# A helical minibinder against a DUF4440 domain-containing protein

A site that mixes nonpolar side chains with exposed backbone poses a double problem: a binder must cover the greasy patches while replacing the hydrogen bonds that polar groups would otherwise make with water. The site here, on a DUF4440 domain-containing protein from Pseudomonadota, is built largely from loops, with some helix and strand. All structures here are computed, so every effect on binding should be read as a prediction.

Target sequence: MGQSAPGRFRHHRSQQRRGLMTRERREQEIRALIDDWTDAICNGDIKRVLENRTDDIVLYDVPEPLQSTGIKAYEATWSLFFDHNPAGPNRFCFRDIQIVAGEDVAYAFGRLVIGGGDAHCRLTLGLRRVNGEWKVTHEHHSMPIKLG

Starting binder, 74 residues: MSAAMKKAIEILKEMGLDKYSDEELKEMAIKKAKKFGLTEKQFLENLEYHFDNAIFIYILKLAAKKALEEGYFK

Predicted starting complex, target first:
């Protein structure tokens, strides 16, 4: 009951907590990653935007080109975006997020509100667990086209 | 001319296409939309639908930038 045997106590409690919270913990970790990423975008902090992306990330964005492959191309899309879209509070909001998280692969999806106004855009993120950390390896940004 | 079309023309002029008339810019926008497979009617409907969509406005700005870089009005 005392603190004189922390290792045995700690190991037992750690296993129970891990077992009870594995799915919930994975989802919480991904939600925290997303919140940090959207905060970075709102602050125009490109370094933080890149922190949890893989070197081989693939981006499907709304404007051309058909895709951007690799972290350097991904960074360039954000540089261009900020040239025309000033950062600021609430200028990039990812809403109604649903997360499906396995042990080492996950995806998250929801709606985007950019620059205020209505949520006409949507985003899907593909994630992998790399060395114990979640990282985004795919982003798909889209908007609908009205046909009549 | 619709309010959405007038706003699109203002954005094009702000990007540096202000040497063209309103009618020339309207024709340029419709011509570009047709290259992407939209009829004039569909383009105008999407312009109204996306009136306050920052990504749609961003695409208009990128299109204007490309037109300036190519130095053409076709």
């Amino acid at each position: 009951m005392g603190q004189s045997a922390p290792g045995r106590f700690r190991h037992h409690r750690s296993q129970q907590r891990r077992g009870l919270m594995t799915r919930e913990r994975r989802e919480q970790e991904i939600r925290a990653l997303i919140d940090d990423w959207t905060d970075a975008i709102c602050n125009g902090d490109i370094k933080r935007v890149l922190e949890n992306r893989t070197d081989d990330i693939v981006l499907y964005d709304v404007p051309e080109p058909l895709q951007s492959t690799g972290i350097k191309a991904y960074e360039a899309t954000w540089s261009l975006f900020f040239d025309h879209n000033p950062a600021g509070p609430n200028r990039f909001c990812f809403r109604d997020i649903q997360i499906v998280a396995g042990e080492d692969v996950a995806y998250a999806f929801g709606r985007l509100v950019i620059g205020g106004g209505d949520a006409h855009c949507r985003l899907t993120l593909g994630l992998r667990r790399v060395n114990g950390e979640w990282k985004v390896t795919h982003e798909h940004h889209s908007m609908p086209i009205k046909l009549g | 001319m619709s309010a959405a079309m007038k706003k699109a023309i203002e954005i094009l002029k702000e990007m540096g296409l202000d040497k063209y008339s309103d009618e020339e810019l309207k024709e340029m926008a419709i011509k570009k939309a047709k290259k992407f497979g939209l009829t004039e009617k569909q383009f105008l409907e999407n312009l109204e639908y996306h009136f306050d969509n920052a990504i749609f406005i961003y695409i208009l700005k990128l299109a204007a930038k490309k037109a300036l870089e190519e130095g053409y009005f076709k």

Every change is made in the binder. Each mutant is built from, and compared with, the best design so far, called the baseline.

## The core around helices 3 and 4

Met15Glu/Ala54Gly/Ile55Met/Lys65Met is predicted to bind more tightly and becomes the baseline. Ala54 rested against target Ile114, whereas Gly54 forms a backbone hydrogen bond with it, perhaps because losing the methyl group allows a closer approach. Met55 keeps isoleucine's contacts with target Val62, Ile114 and Cys121 and also reaches Met143. Binder Tyr58 gains contact with target Asn85 but loses its hydrogen bond to Phe81. No single change can take the credit.

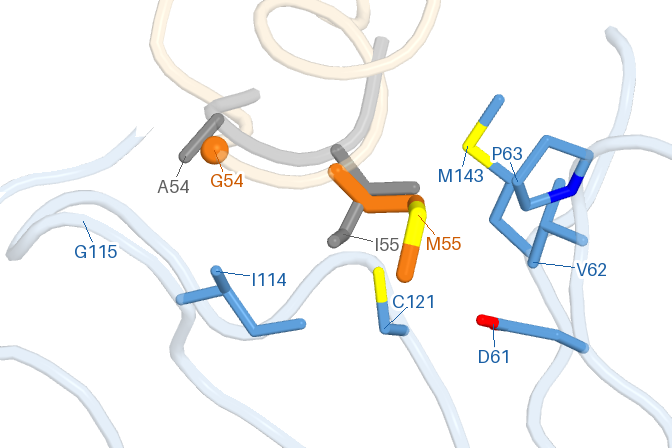
Ile55Met and Ala54Gly near target Val62, Ile114, Cys121 and Met143, with old side chains gray, new ones orange and target residues blue. In every panel, a dashed line is a polar contact in that particular model; the text counts only contacts that most of the models share.

Gln42Glu/Phe56Leu/Leu62Phe is strongly disfavored by the calculation, which finds no reliable complex. In the baseline, Gln42 hydrogen-bonds to the backbone of target Leu147, Phe56 covers Met143, and Leu62 lies against Pro63 and Leu80. Glutamate lacks glutamine's hydrogen-bond donor, and the other two changes reshape nonpolar contacts.

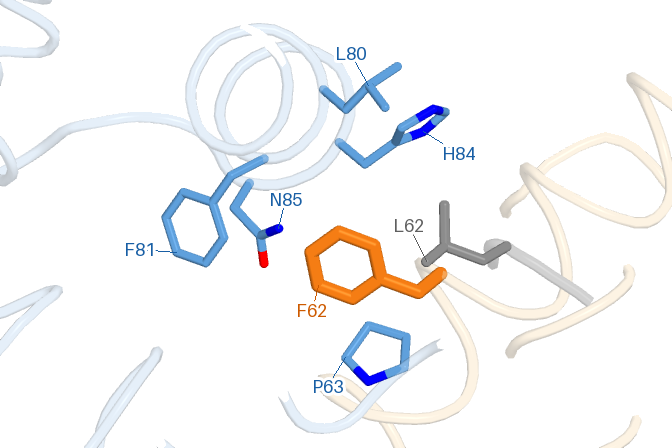
Leu62Phe beside target Pro63, Leu80 and Phe81.

Leu38Ser/Gln42Leu/Met55Trp/Leu62Trp also brings a large predicted loss, with no dependable placement on the target. Rigid indole rings may crowd the spaces that Met55 and Leu62 filled, and leucine at 42 has no side-chain amide to offer the target backbone.

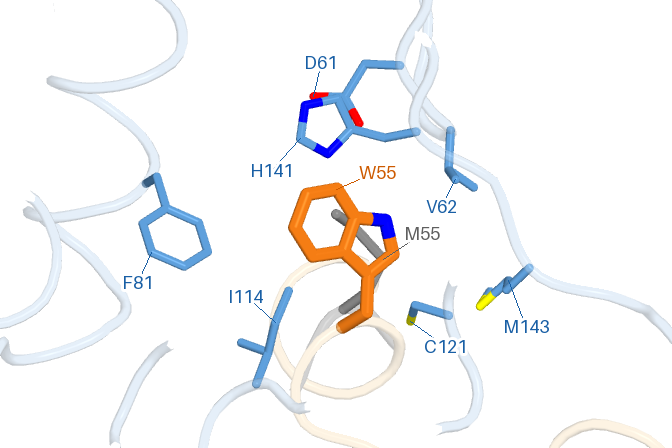
Met55Trp among target Val62, Ile114, Cys121 and Met143.

Leu38Met/Asn46His/Tyr58Gln/Leu62Val is predicted to bind far more weakly, and its position is uncertain. Asn46 hydrogen-bonded to the backbone of target Lys146, a geometry histidine may not reproduce. Tyr58 lay against target Leu80, Phe81, His84 and Asn85, and shrinking both it and Leu62 probably leaves this patch poorly covered.

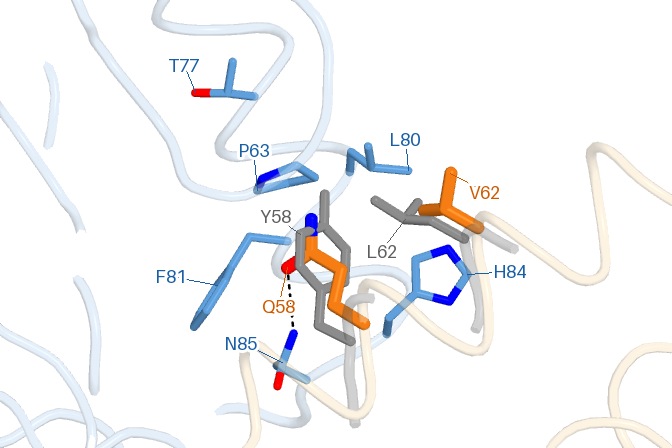
Tyr58Gln and Leu62Val facing target Pro63, Leu80, Phe81 and His84.

With Glu45Gln/Met55Ile/Lys61Tyr, the modelled interface deteriorates so sharply that no convincing arrangement remains. The mutant gives up Lys61, in helix 4, which hydrogen-bonded to the backbone of target His84. Isoleucine already sat at 55 in the starting complex, so that reversion seems an incomplete explanation.

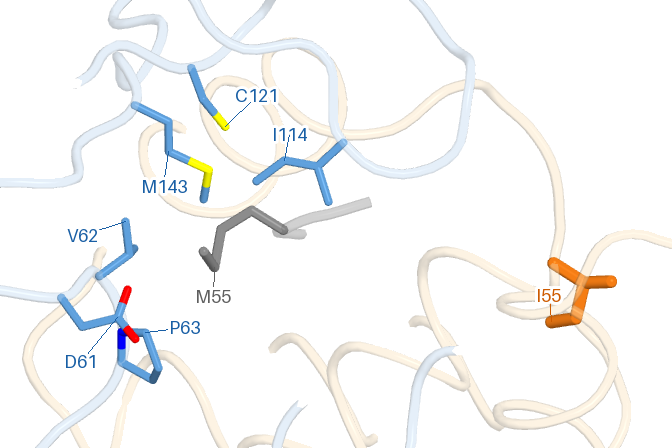
Met55Ile, laid onto the baseline's pose, near target Val62, Ile114 and Met143.

Tyr58Asp alone causes a large predicted loss and leaves the binder without a reliable docking position. Here the responsible position is clear. A broad ring against target Leu80, Phe81 and His84 becomes a short carboxylate, which probably covers too little and is costly to strip of water.

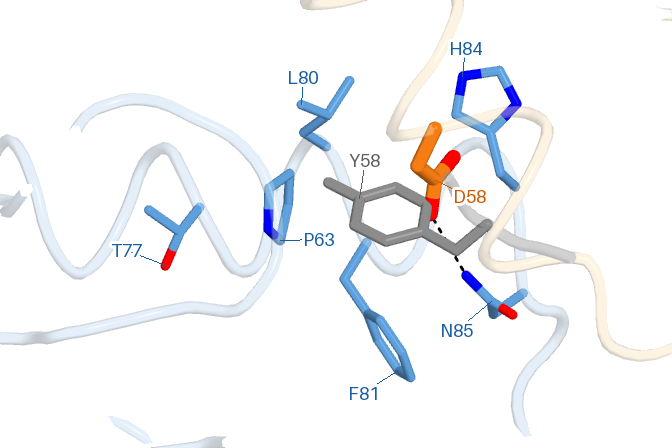
Tyr58Asp beside target Leu80, Phe81, His84 and Asn85.

For His50Arg/Asn53Tyr/Phe56Asn/Leu62Lys, the modelled interaction gets much weaker, again without a trustworthy complex. His50 touched target Met143 and hydrogen-bonded to the backbone of Pro144, while Asn53 sat against His120. Both become bulkier, and polar groups replace the nonpolar Phe56 and Leu62, so there are several plausible causes.

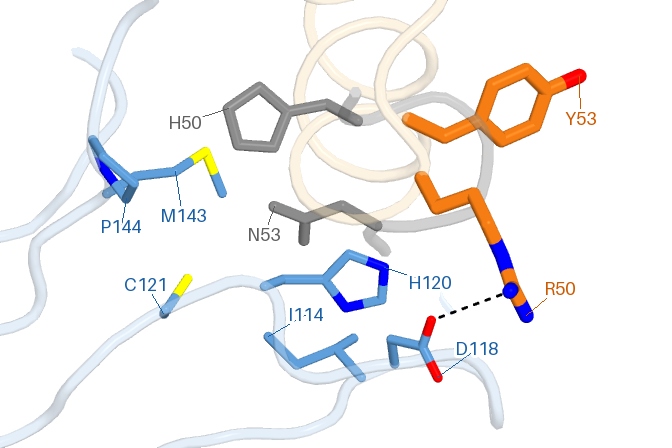
His50Arg and Asn53Tyr near target His120, Met143 and Pro144.

Glu15Met/Asn46Glu/Gly54Pro/Met55Tyr is heavily disfavored and cannot be placed with confidence. Proline has no backbone NH and restricts the chain, which could disrupt the pairing of Gly54 with target Ile114. Glutamate cannot donate a hydrogen bond as asparagine can, and tyrosine may fit poorly into methionine's space.

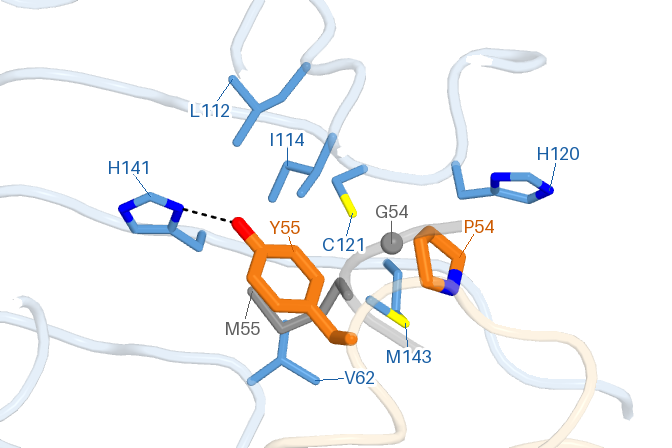
Met55Tyr and Gly54Pro near target Val62, Ile114, Cys121 and Met143.

## The outer helices and the rim

Glu10Lys/Phe36Trp/Lys41Glu gives a predicted gain and is carried forward as the baseline. These positions, in helices 1, 2 and 3 respectively, make no persistent contact with the target before or after. The contacts do not explain the result, although an effect on the binder's own fold is possible.

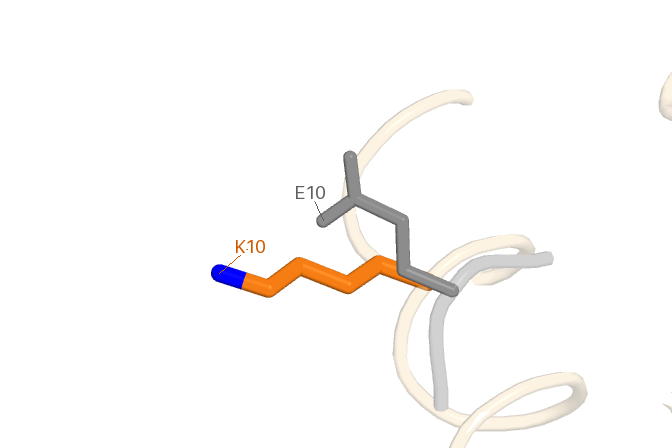
Glu10Lys, with no target residue close enough to be drawn.

Glu45Leu/Tyr58Gln/Lys61Arg is predicted to bind much more weakly. Leu45 gains contact with target Lys146 and Gly148, and Arg61 still hydrogen-bonds to His84. Gln58, however, only grazes the patch that tyrosine covered and loses the hydrogen bond to the backbone of target Phe81. Given the aspartate result, removing the ring is the likeliest cause.

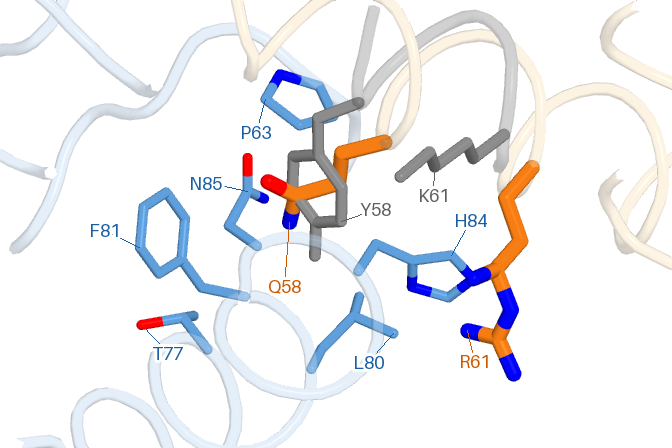
Tyr58Gln and Lys61Arg beside target Leu80, Phe81 and His84.

Leu38Met/Glu45Gln/Tyr49Asp/Lys61Asp produces a steep predicted loss, with no settled binding geometry. Tyr49, in helix 3, spanned target His120 and Lys146, and Lys61 reached His84. Aspartate is probably too short for either role.

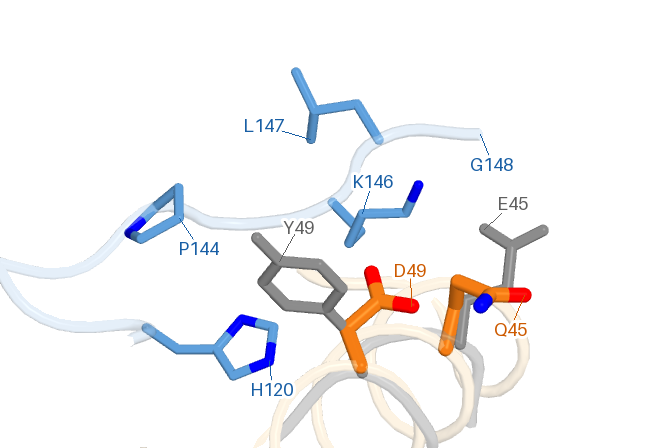
Tyr49Asp and Glu45Gln, laid onto the baseline's pose, near target His120, Lys146 and Gly148.

With Leu38Met/Glu45Leu/Phe51Lys/Ala63Phe, the modelled interface improves, giving a new baseline. Glu45 merely brushed target Gly148, whereas Leu45 settles against it and Lys146, whose long hydrocarbon stem can suit a nonpolar partner. The other new side chains make no lasting target contact.

Nearby, binder Asp52 and Asn53 gain hydrogen bonds to the backbone of target Asp118 and His120, respectively, although this brings the two aspartates close. Binder Gln42 lets go of target Leu147, and Tyr58 of Leu80. Both Leu38Met and Glu45Leu appeared in disfavored mutants, a reminder that a group's outcome is no verdict on each member.

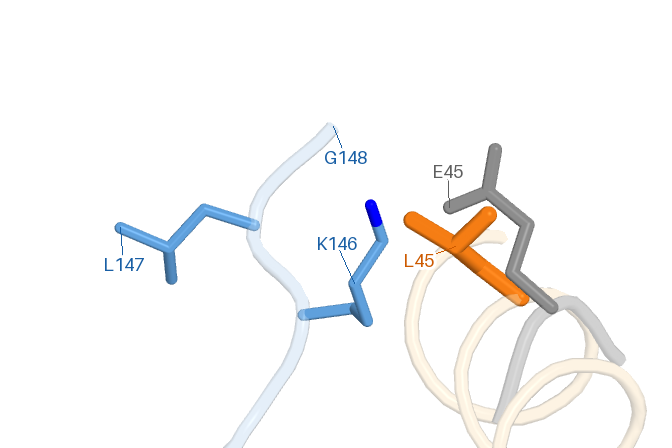
Glu45Leu beside target Lys146, Leu147 and Gly148.

## The connecting loop and its surroundings

Tyr49Asp/Asp52Asn/Asn53Phe/Tyr58Arg is strongly disfavored, and no credible complex emerges. Asparagine at 52 would remove the like-charge pairing with target Asp118. Any benefit is presumably outweighed by losing both tyrosine rings and the small amide beside target His120.

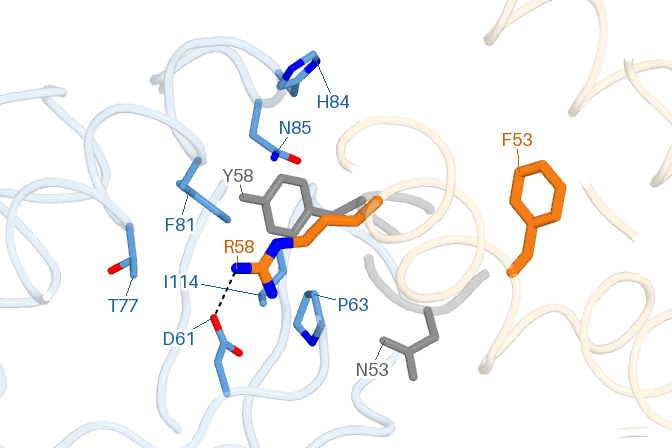
Tyr58Arg and Asn53Phe with target Phe81, His84, Asn85 and Ile114.

For Leu45Tyr/Phe56Leu/Ile59Leu/Lys66Arg, the modelled interaction gets weaker. Tyr45 and Leu59 keep their predecessors' partners, but the smaller Leu56 no longer reaches target Met143, and Arg66 loses lysine's salt bridge to Glu64. Hydrogen bonds from binder Tyr49 and Asn53 to target His120 also disappear. Even chemically conservative changes can cost contacts.

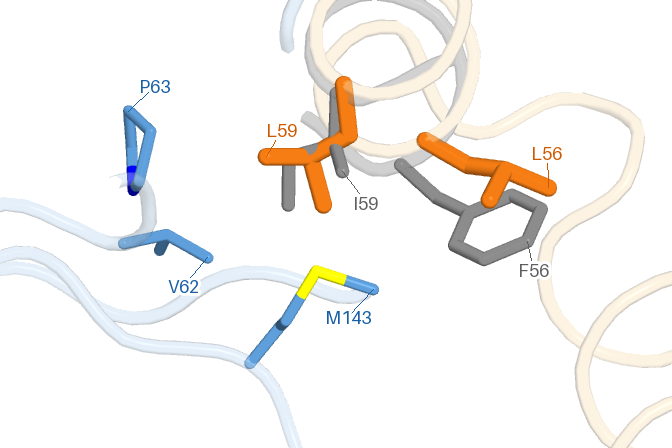
Ile59Leu and Phe56Leu near target Val62, Pro63 and Met143.

Lys7Phe is predicted to bind more weakly. Neither side chain at this helix 1 position stays in contact with the target, so the effect is presumably indirect. Binder Tyr49, Asp52 and Asn53 lose hydrogen bonds involving backbone at target His120 and Asp118, while Asp52 gains a bond to His120 and Met38 and Tyr58 gain nonpolar contacts.

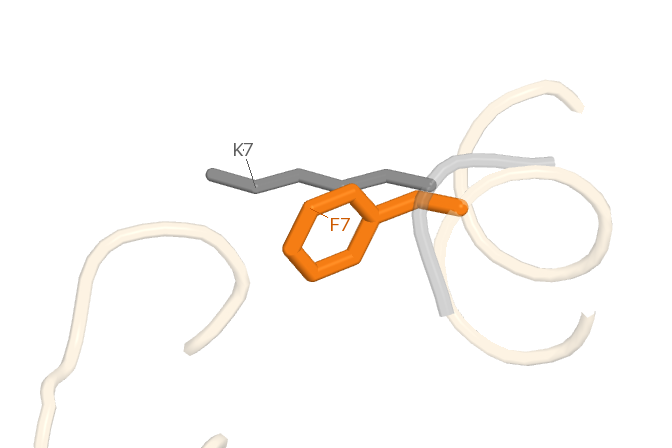
Lys7Phe, with no target residue near enough to appear.

Glu15Lys/Phe56Tyr/Leu62Asn/Met65Leu results in a large predicted loss. Tyr56 still meets target Met143, and Lys15 moves against His84. But polar Asn62 leaves target Pro63 and only skims Leu80, while Leu65 largely gives up methionine's hold on Leu80 and His84. Thinner nonpolar cover may be responsible, along with hydrogen bonds lost at binder Asp52 and Asn53.

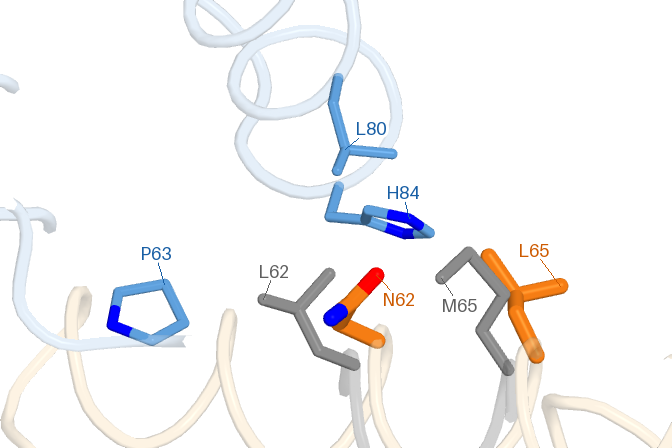
Leu62Asn and Met65Leu facing target Pro63, Leu80 and His84.

With Leu45Arg/Asp52Tyr/Asn53Gly/Met65Phe, the modelled interface deteriorates severely and the binder's placement becomes unreliable. Arginine would put positive charge beside target Lys146, where leucine sat. Tyrosine and glycine could also reshape the loop that met target Asp118 and His120.

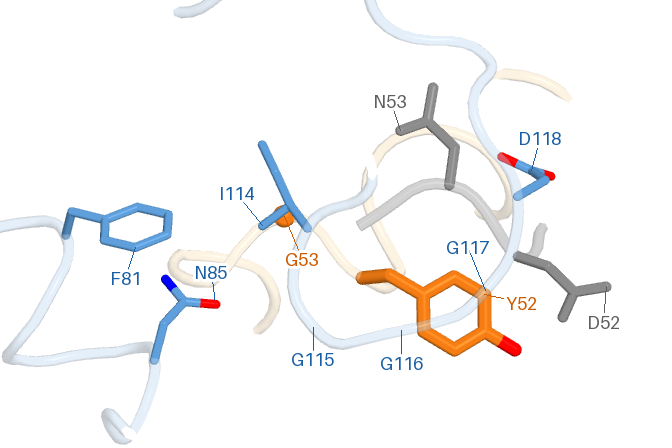
Asp52Tyr and Asn53Gly, laid onto the baseline's pose, near target Ile114, Gly116 and Asp118.

Tyr49Glu/Asp52Asn/Met55Val/Lys66Arg is predicted to bind far more weakly. Glu49 keeps a backbone hydrogen bond to target His120 but loses the ring's contacts with His120 and Lys146. The shorter Val55 misses target Met143, and Asn52 loses the backbone bond to Asp118. Both Arg66 and binder Lys32 form salt bridges with target Glu64, so charge pairing apparently cannot offset these losses.

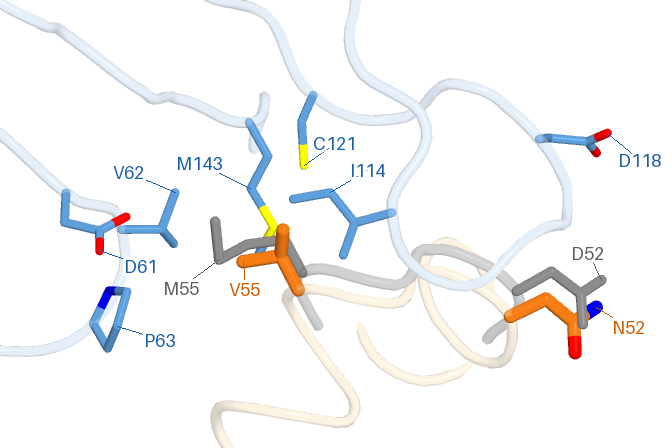
Met55Val and Asp52Asn near target Val62, Ile114, Asp118 and Met143.

Lys32Tyr is favored by the calculation and is kept. This helix 2 position has no steady target contact with either side chain, suggesting an indirect adjustment. Binder Glu15 now hydrogen-bonds to target His84, Trp36 meets Val62, and Met38 meets Ile145. The hydrogen bonds of binder Asp52 and Asn53 to the target backbone are lost, as is the Met65 contact with target Leu80, so none appears indispensable.

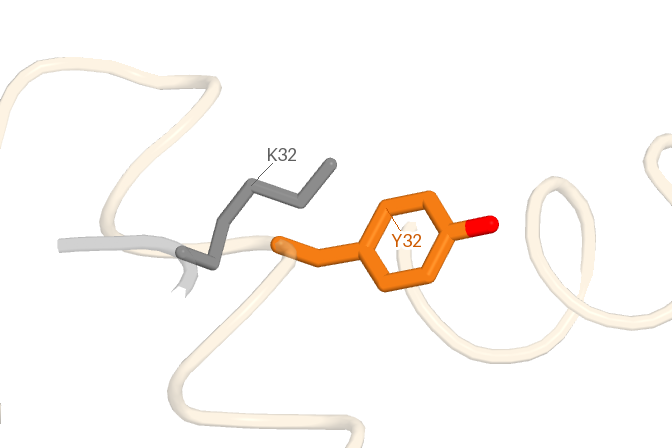
Lys32Tyr, with no target residue within drawing range.

## The interface as a whole

The Lys32Tyr mutant is the best design overall. It is strongly favored over the starting binder, and its interface is modelled with confidence.

Final binder: MSAAMKKAIKILKEEGLDKYSDEELKEMAIKYAKKWGMTEEQFLLNLEYHKDNGMFIYILKLFAMKALEEGYFK

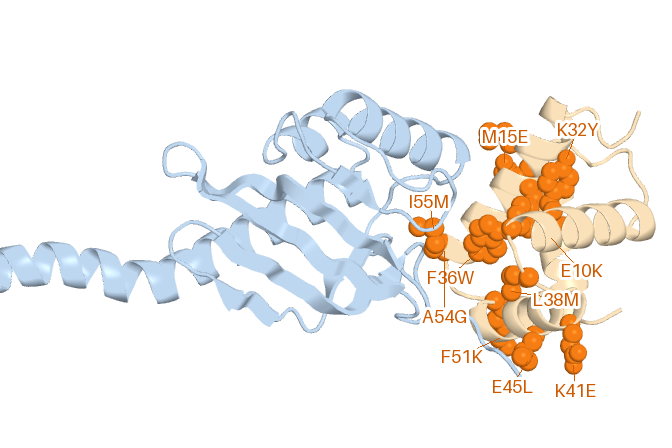
The whole final complex, with the target pale blue, the binder pale orange and side chains that differ from the start as orange spheres.

The predictions favor a largely nonpolar core on helix 4. The clearest case is binder Tyr58, whose ring covers target Pro63, Leu80, Phe81 and His84 and which hydrogen-bonds to the Phe81 backbone. Evidence for its neighbors comes from grouped changes. It points to a long, flexible methionine at 55 reaching from target Val62 and Ile114 to Met143, phenylalanine at 56 against Met143, and leucine at 62 against Pro63 and Leu80. Glycine at 54 accompanies backbone pairing with target Ile114.

Around this core, the favored design places Tyr49 across target His120 and Lys146, with Leu45 also against Lys146. Binder Asn46, His50 and Lys61 hydrogen-bond to the backbone of target Lys146, Pro144 and His84, respectively, and Lys66 pairs with target Glu64.

The calculations argue against short or charged replacements for Tyr49 and Tyr58, bulky rings or small branched side chains at 55, polar residues at 62, and proline at 54. They also favor checking positions outside the interface, where a single change can shift predicted binding in either direction.